The target is a non-heme iron oxygenase ferredoxin subunit from Anaerolineae.

Target sequence: MAKQFVTFCNVDEIAPGQREVFDLDRLSVLVLNVEGQFFAVENMCSHEEYELAEGEVMGCCTLECPKHGATFDMRSGEALTAPAYQPIQVFRTRVVDGELQVELDI

Starting binder: QENESPRLVEIREVDGFTFYIYVAPGRLVVVVYRQDRRGRQRLAAIFVLYRNSYHPRYSRKADDLERFLRRRRGRRLLRFILDRARRAQ

Co-folded model of the target and the binder:
């Protein structure tokens, strides 16, 4: 497998404060625009099989699972609070010519 | 974990979808886009095909793509893609 940036959509499709779920083969990716900065994370809480798409963003970079309140760092994937103690996968993002790209291992 | 990057070898536009077909050692990668309501392309699916076999797994948000690929024109396109994968080995 090799890492490659893949265009997901135009950046204006995900405005500041908004997010989008991309359900792909064997992977669900949650993309968030937090005050102009994009984060891309696995759309599944590591504590329990529950989607993170409806989770609250706290501060610049923390995402809360809506089920049991586990929190994760969207930059590193690190689990920050109980009940989660396994990280989630995170993906690098970039903007090239108005396109939001996410680095996937394909 | 690093392998050679996929190389783009074909672009196919069929029934509102655009298929980008990439070849890498031992696999074929297909990136599929569809037009959104504003006419811009948006990622619909990524397939990784190994050893000339095709076992797609569709998300719920790609129902229209799955339906297309099960029909006659879609089956022809899948056959073309799989033949390309054989040549890429």
């Amino acid at each position: 497998m090799a890492k490659q940036f893949v265009t997901f959509c135009n950046v204006d499709e995900i405005a500041p404060g908004q997010r989008e779920v991309f359900d792909l083969d064997r992977l669900s990716v949650l993309v968030l625009n937090v005050e102009g900065q994009f984060f891309a994370v696995e759309n599944m809480c590591s504590h329990e099989e529950y989607e993170l798409a409806e989770g609250e963003v706290m501060g610049c970079c923390t995402l809360e699972c809506p089920k049991h309140g586990a929190t994760f760092d969207m930059r590193s994937g690190e689990a920050l609070t109980a009940p989660a103690y396994q990280p989630i996968q995170v993906f690098r993002t970039r903007v090239v010519d108005g396109e939001l790209q996410v680095e996937l291992d394909i | 974990q690093e392998n050679e990057s996929p190389r783009l070898v074909e672009i196919r536009e069929v029934d509102g979808f655009t298929f980008y077909i990439y070849v890498a050692p031992g696999r074929l990668v297909v990136v599929v886009y569809r037009q959104d309501r504003r006419g811009r392309q948006r990622l619909a699916a990524i397939f990784v095909l190994y050893r000339n076999s095709y076992h797609p797994r569709y998300s719920r948000k790609a129902d229209d793509l799955e339906r297309f690929l099960r029909r006659r024109r879609g089956r022809r396109l899948l056959r073309f893609i799989l033949d390309r994968a054989r040549r890429a080995q």

Every structure and every shift in binding here comes from computation, not experiment.

## Mutant 1

We begin with N3D/R40L/L43I/R57E. On the binder's fourth strand, R40 forms a salt bridge with the target's D12, while L43 packs against target V6, F8 and L24 and shares a backbone hydrogen bond with F8. Binder N3 and R57 only graze the target.

The result is a large predicted loss, and we keep the starting design. The mutant has no reliable bound position. Leucine cannot make R40's salt bridge, and isoleucine's branching may fit L43's site poorly, but we cannot separate these effects.

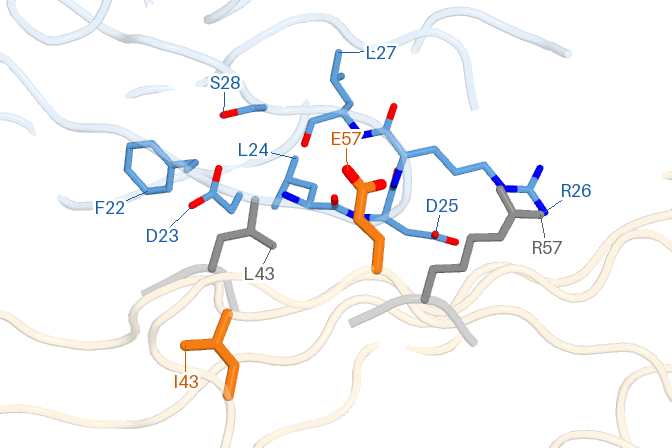
L43I and R57E, overlaid on the earlier pose near target F22 through S28, with old side chains gray, new ones orange and target residues blue. The close-ups each come from a single predicted structure, whose polar contacts are dashed; some don't hold up in repeat predictions, and the text doesn't count them.

## Mutant 2

E2N/E4D/S59L changes binder loop residues. E2 and E4 brush the target's M1 and A2, respectively, and S59 brushes target D23.

We get a predicted loss, so the starting design stays. The model cannot place this binder with confidence, and such faint original contacts do not explain why.

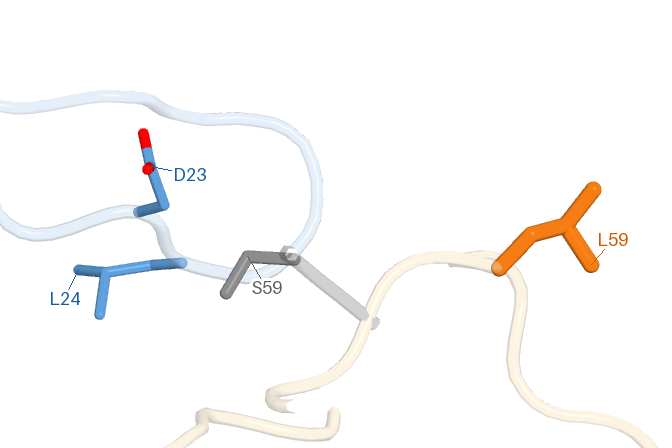
S59L, overlaid on the earlier pose beside target D23 and L24.

## Mutant 3

R27I/Y33H alters the binder's third strand. R27 lies against target M1 and hydrogen-bonds to the backbone of target I106. Y33 rests on target T7 and hydrogen-bonds to its backbone.

This pair brings a predicted loss and is dropped. No dependable complex emerges. Isoleucine's side chain cannot donate a hydrogen bond, and histidine is shorter than tyrosine, so either link to the target's backbone may have gone.

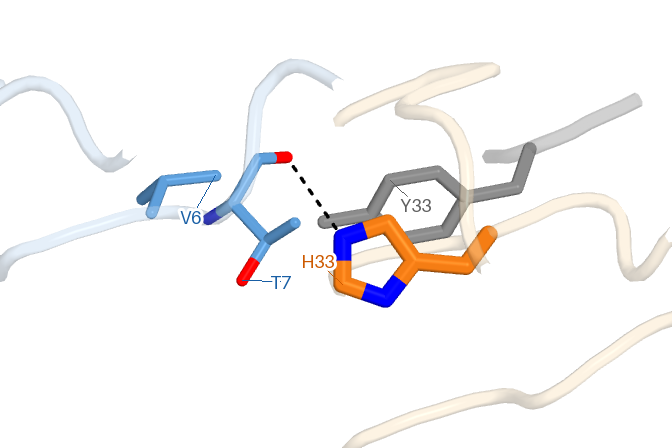
Y33H beside target V6 and T7.

## Mutant 4

Now consider R34Q/Q41R. Binder R34, on the third strand, has no lasting target contact. Q41, on the fourth, skims the target's C9, N10 and E13.

Here we have a predicted gain, and this becomes the best design so far. The new R41 packs on target T7, hydrogen-bonds to it and forms a salt bridge with target E99, while Q34 stays out of contact. Arginine's reach and positive charge plausibly suit this acidic surface, although the two mutations are not tested apart.

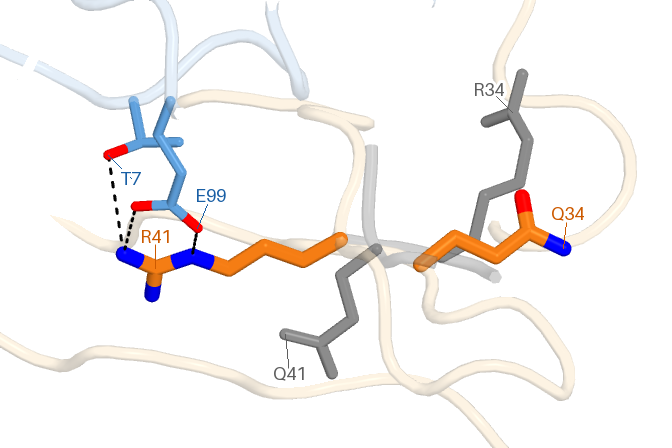
Q41R and R34Q, shown with target T7 and E99.

## Mutant 5

On that background we try E4R/Y22F/R41H/K61F. Binder R41 holds target T7 and E99, whereas E4, Y22 and K61 lightly touch target A2, Q4 and D23, respectively.

A large predicted loss follows, and mutant 4 stands. The binding arrangement becomes uncertain. Histidine, shorter and mostly uncharged, probably cannot keep the bridge to target E99, though the other mutations may contribute.

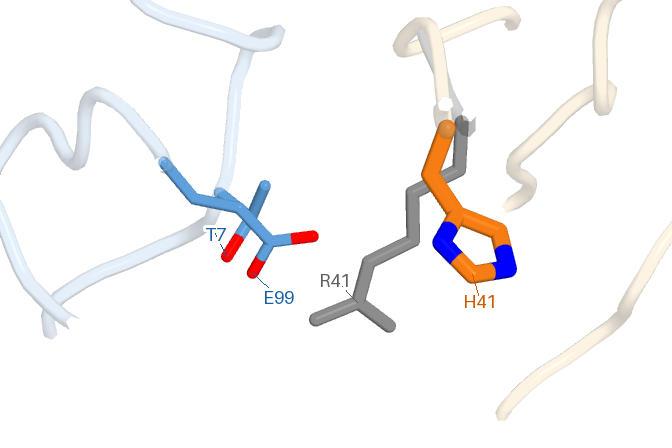
R41H, overlaid on the earlier pose near target T7 and E99.

## Mutant 6

E4D/P6L/S59L/K61L is confined to the binder's loops. E4 grazes target A2, P6 grazes target A2, Q4 and I106, and both S59 and K61 graze target D23.

Predicted binding is essentially unchanged, so we stay with mutant 4. D4 now hydrogen-bonds to the backbone of target M1, L6 packs on target Q4 and I106, and L59 packs on target D23 and L24. But L61 makes no lasting contact, binder R42 stops packing on target E20, and binder L43 leaves target L24. The new contacts may simply offset the lost ones.

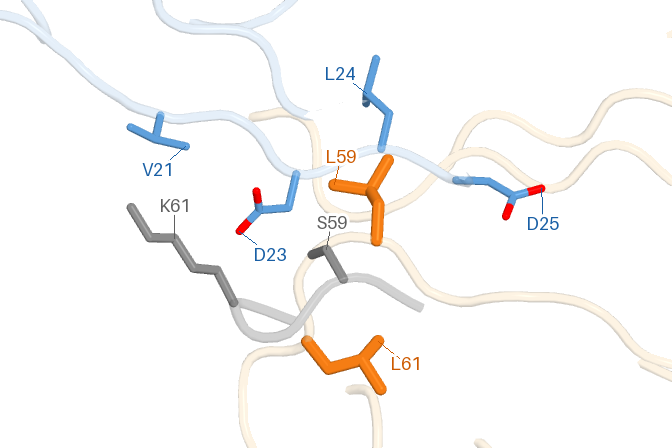
S59L and K61L with target V21, D23, L24 and D25.

## Mutant 7

Take E2R/Y22T/R27K/R40S. Binder E2 shares a backbone hydrogen bond with target M1, and Y22 brushes target Q4. R27 touches target M1 and bonds to the backbone of target I106. R40 packs on target N10 and pairs with target D12.

The outcome is a predicted loss, and we discard the set. K27 keeps the bond to target I106, but R2 and T22 are out of contact, and S40 only skims target N10 and E13. Binder R38 also takes over from R42 as the partner of target E13. Losing the D12 salt bridge is one likely cost, since serine has neither the length nor the charge for it.

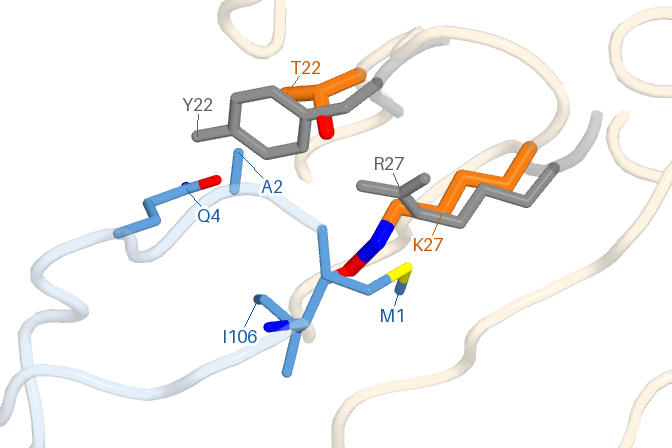
R27K and Y22T with target M1, A2, Q4 and I106.

## Mutant 8

In R42Y/A45P/R60F, the most engaged original residue is binder R42, which forms salt bridges with target E13 and E20 and packs on target E20 and F22. A45, on the same strand, has no persistent contact, and R60 just reaches target D23.

The predicted loss is large, leaving mutant 4 in place. No credible pose is found. Tyrosine offers the glutamates no positive charge, and proline, lacking a backbone NH, could disrupt the binder's strand.

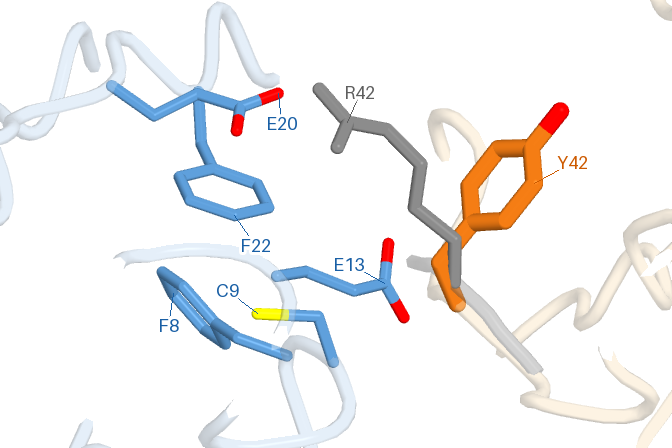
R42Y, overlaid on the earlier pose among target F8, C9, E13, E20 and F22.

## Mutant 9

S5Y/R41S changes binder S5, a loop residue that grazes target A2, and R41, the partner of target T7 and E99.

This gives a predicted loss and is not carried forward. The binder's placement is unreliable. Like histidine earlier, serine is probably too short to reach target E99, though the bulky tyrosine could also interfere.

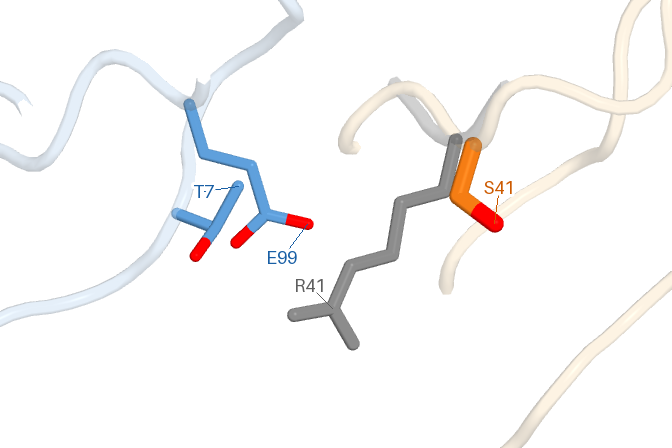
R41S near target T7 and E99.

## Mutant 10

Next comes R40K/R42H/A45N/R57L. Binder R40 pairs with target D12, and R42 with target E13 and E20. A45 is out of contact, and R57, on the fifth strand, packs on target D25 near the like-charged target R26.

We see a large predicted loss and keep mutant 4. The model settles on no trustworthy complex. Lysine preserves the charge at position 40, but histidine at 42 is unlikely to span the glutamates as arginine does. That may outweigh any relief from removing the repulsion at 57.

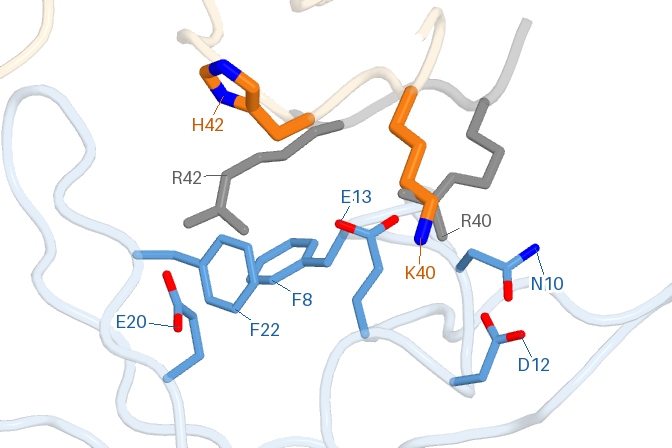
R42H and R40K with target F8, N10, D12, E13, E20 and F22.

## Mutant 11

With E4F/V31Y/R41V, we change binder E4, which brushes target A2, strand residue V31, which brushes target V6, and R41, which engages target T7 and E99.

Again the prediction is a large loss, and the mutations are set aside. There is no convincing pose to inspect. Valine's side chain can make neither R41's hydrogen bond nor its salt bridge, and tyrosine may crowd position 31. The starting design docks with glutamine at 41, so the missing arginine may be only part of the story.

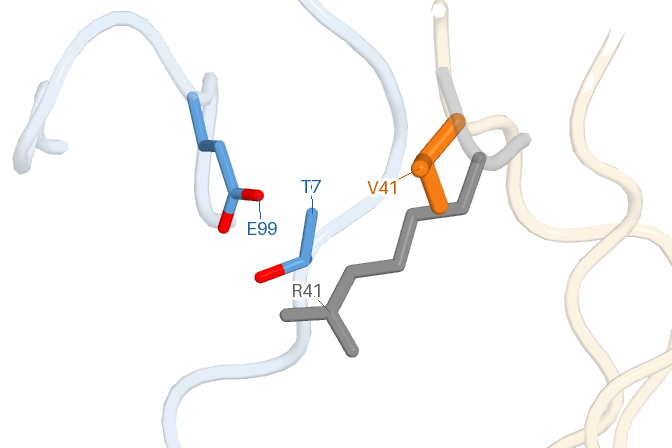
R41V near target T7 and E99.

## Mutant 12

N3K/R40K/R42Y/Y50I revisits the binder arginines facing target D12, E13 and E20. Binder N3 and Y50 make only glancing contact with the target's N-terminus.

Mutant 4 holds its place, because this set produces a large predicted loss. Its docking is uncertain too. Every replacement of R42 has fared this way, which suggests that an aromatic ring is a poor substitute for its charge, though other mutations always come along.

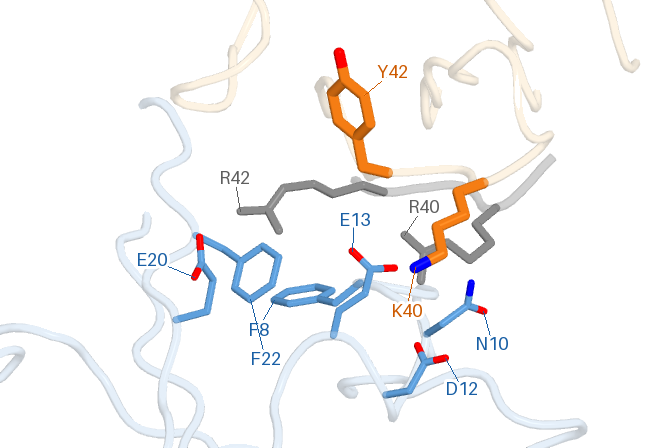
R42Y and R40K with target F8, N10, D12, E13, E20 and F22.

## Mutant 13

Now we try E4M/S5Y/I46D/K61R. Binder I46, on the fourth strand, sits loosely beside target V6, L24, D25, L104 and I106. E4 and S5 graze target A2, and K61 grazes target D23.

A large predicted loss leaves the best design so far unchanged. The binder finds no well-defined position. The aspartate is a natural suspect, because it puts a negative charge beside a mostly hydrophobic patch and near target D25.

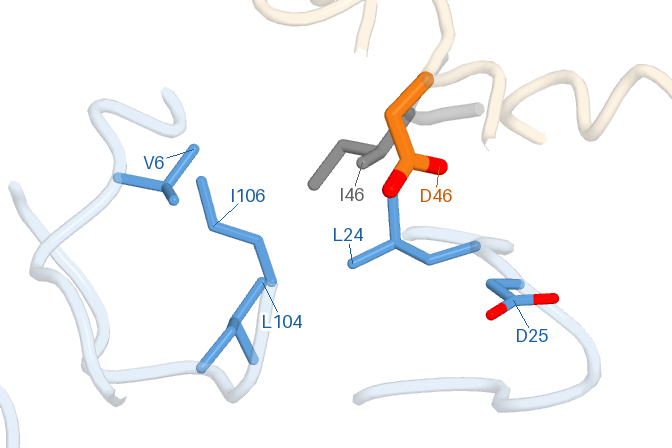
I46D among target V6, L24, D25, L104 and I106.

## Mutant 14

E4D/P6L/L49F changes binder E4, lightly touching target A2, and P6, lightly touching target A2, Q4 and I106. L49, on the fourth strand, has no regular target contact.

The combination earns a predicted gain and becomes the best design so far. D4 hydrogen-bonds to the backbone of target M1, and L6 packs on target A2, Q4 and I106, while F49 stays out of contact. Elsewhere, binder I46 settles onto target V6, R42 trades packing on target E20 for C9, and E2 and R27 release target M1.

Leucine may fill the space between the target's termini better than proline. Yet mutant 6 also carries E4D/P6L with no net change, so either its other mutations cancel a benefit or L49F helps indirectly.

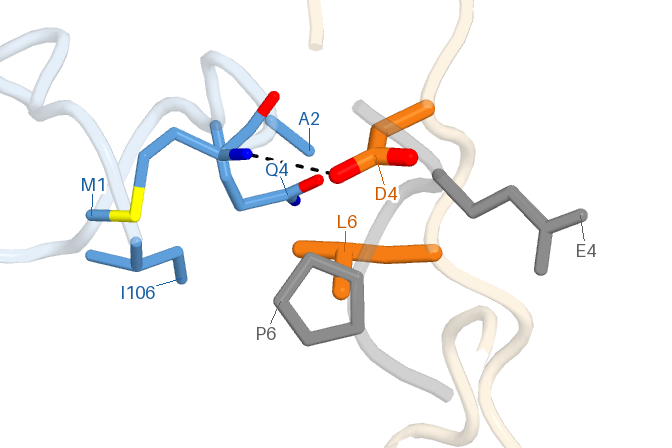
P6L and E4D with target M1, A2, Q4 and I106.

## Mutant 15

From that design we make E2N/R7E/F47I/D63P. Binder E2 is in the opening loop, R7 on the first strand, F47 on the fourth and D63 in the helix. None now has a stable target contact.

The predicted gain is large, and we carry all four forward. N2 merely brushes target M1, and the others remain out of contact. However, binder R57 leaves target M1 and D105 to pack on target L24 and D25, and binder Y58 gains a backbone hydrogen bond with D25. Binder I46 stops packing on target V6.

The mutations may act through the binder's own shape, seating its fifth strand against the target. The contacts do not tell us which one matters.

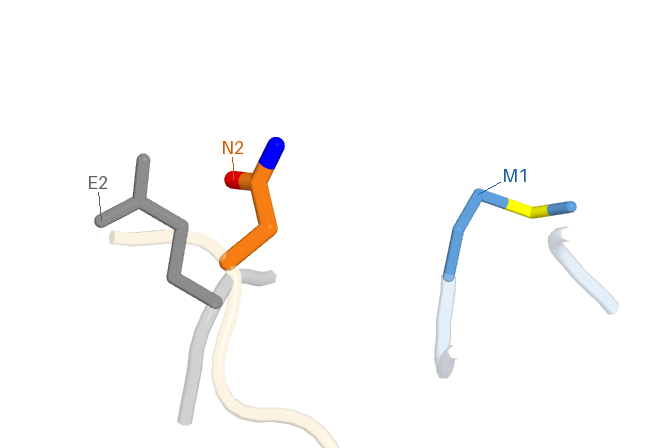
E2N beside target M1.

## Mutant 16

Q34R/R60Y/K61S starts from that updated design, where binder Q34 is out of contact. Loop residue R60 packs on target D23 and forms both a salt bridge and a backbone hydrogen bond with it. K61 pairs with target E20 and hydrogen-bonds to the backbone of target V21.

This time we get a large predicted loss, and the set is dropped. Y60 retains only the packing on target D23, and neither S61 nor R34 holds the target. Binder Y58 loses its backbone bond to target D25, Y33 slips off target V6, and R42 off target C9. Removing the loop's positive charges probably loosens its hold on this acidic edge.

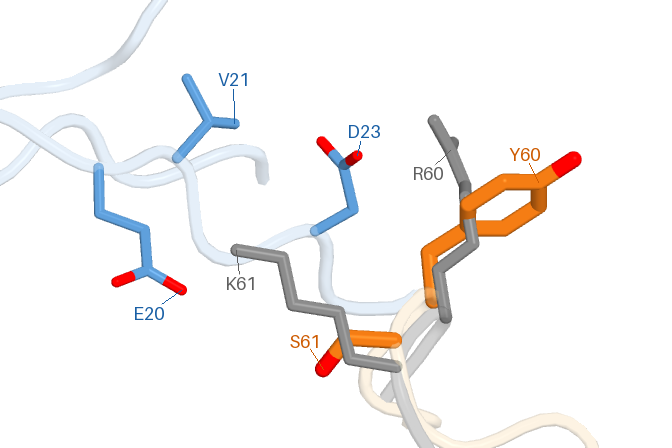
R60Y and K61S with target E20, V21 and D23.

## What the target wants

The best design overall is mutant 15, a large predicted gain over the start. It combines R34Q/Q41R, E4D/P6L/L49F and E2N/R7E/F47I/D63P.

Final binder: QNNDSLELVEIREVDGFTFYIYVAPGRLVVVVYQQDRRGRRRLAAIIVFYRNSYHPRYSRKAPDLERFLRRRRGRRLLRFILDRARRAQ

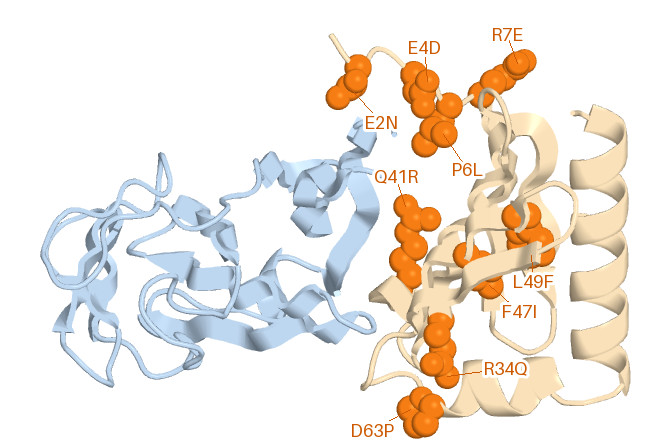
The whole final complex, with the target pale blue, the binder pale orange and side chains that differ from the start as orange spheres.

The predictions favor long, positive side chains facing the target's acids. Binder R40 meets target D12, R41 meets E99, R42 meets E13 and E20, R60 meets D23, and K61 meets E20.

They also favor hydrophobic packing, with binder L43 on target V6, F8 and L24, I46 on target L24 and I106, and L6 and V29 on target I106. Backbone hydrogen bonds join binder L43 to target F8, Y58 to D25, and R60 to D23. Binder D4, R27 and Y33 bond to the target's backbone at M1, I106 and T7, respectively, so polar groups with the right reach appear to suit those positions.

Since mutations always come in groups, the advice on any single position is an inference. With that caution, the predictions argue against short or uncharged replacements for the arginines at binder positions 40 to 42, against removing the charges at 60 and 61 once that loop is engaged, and against an acid at 46 or a proline within that strand.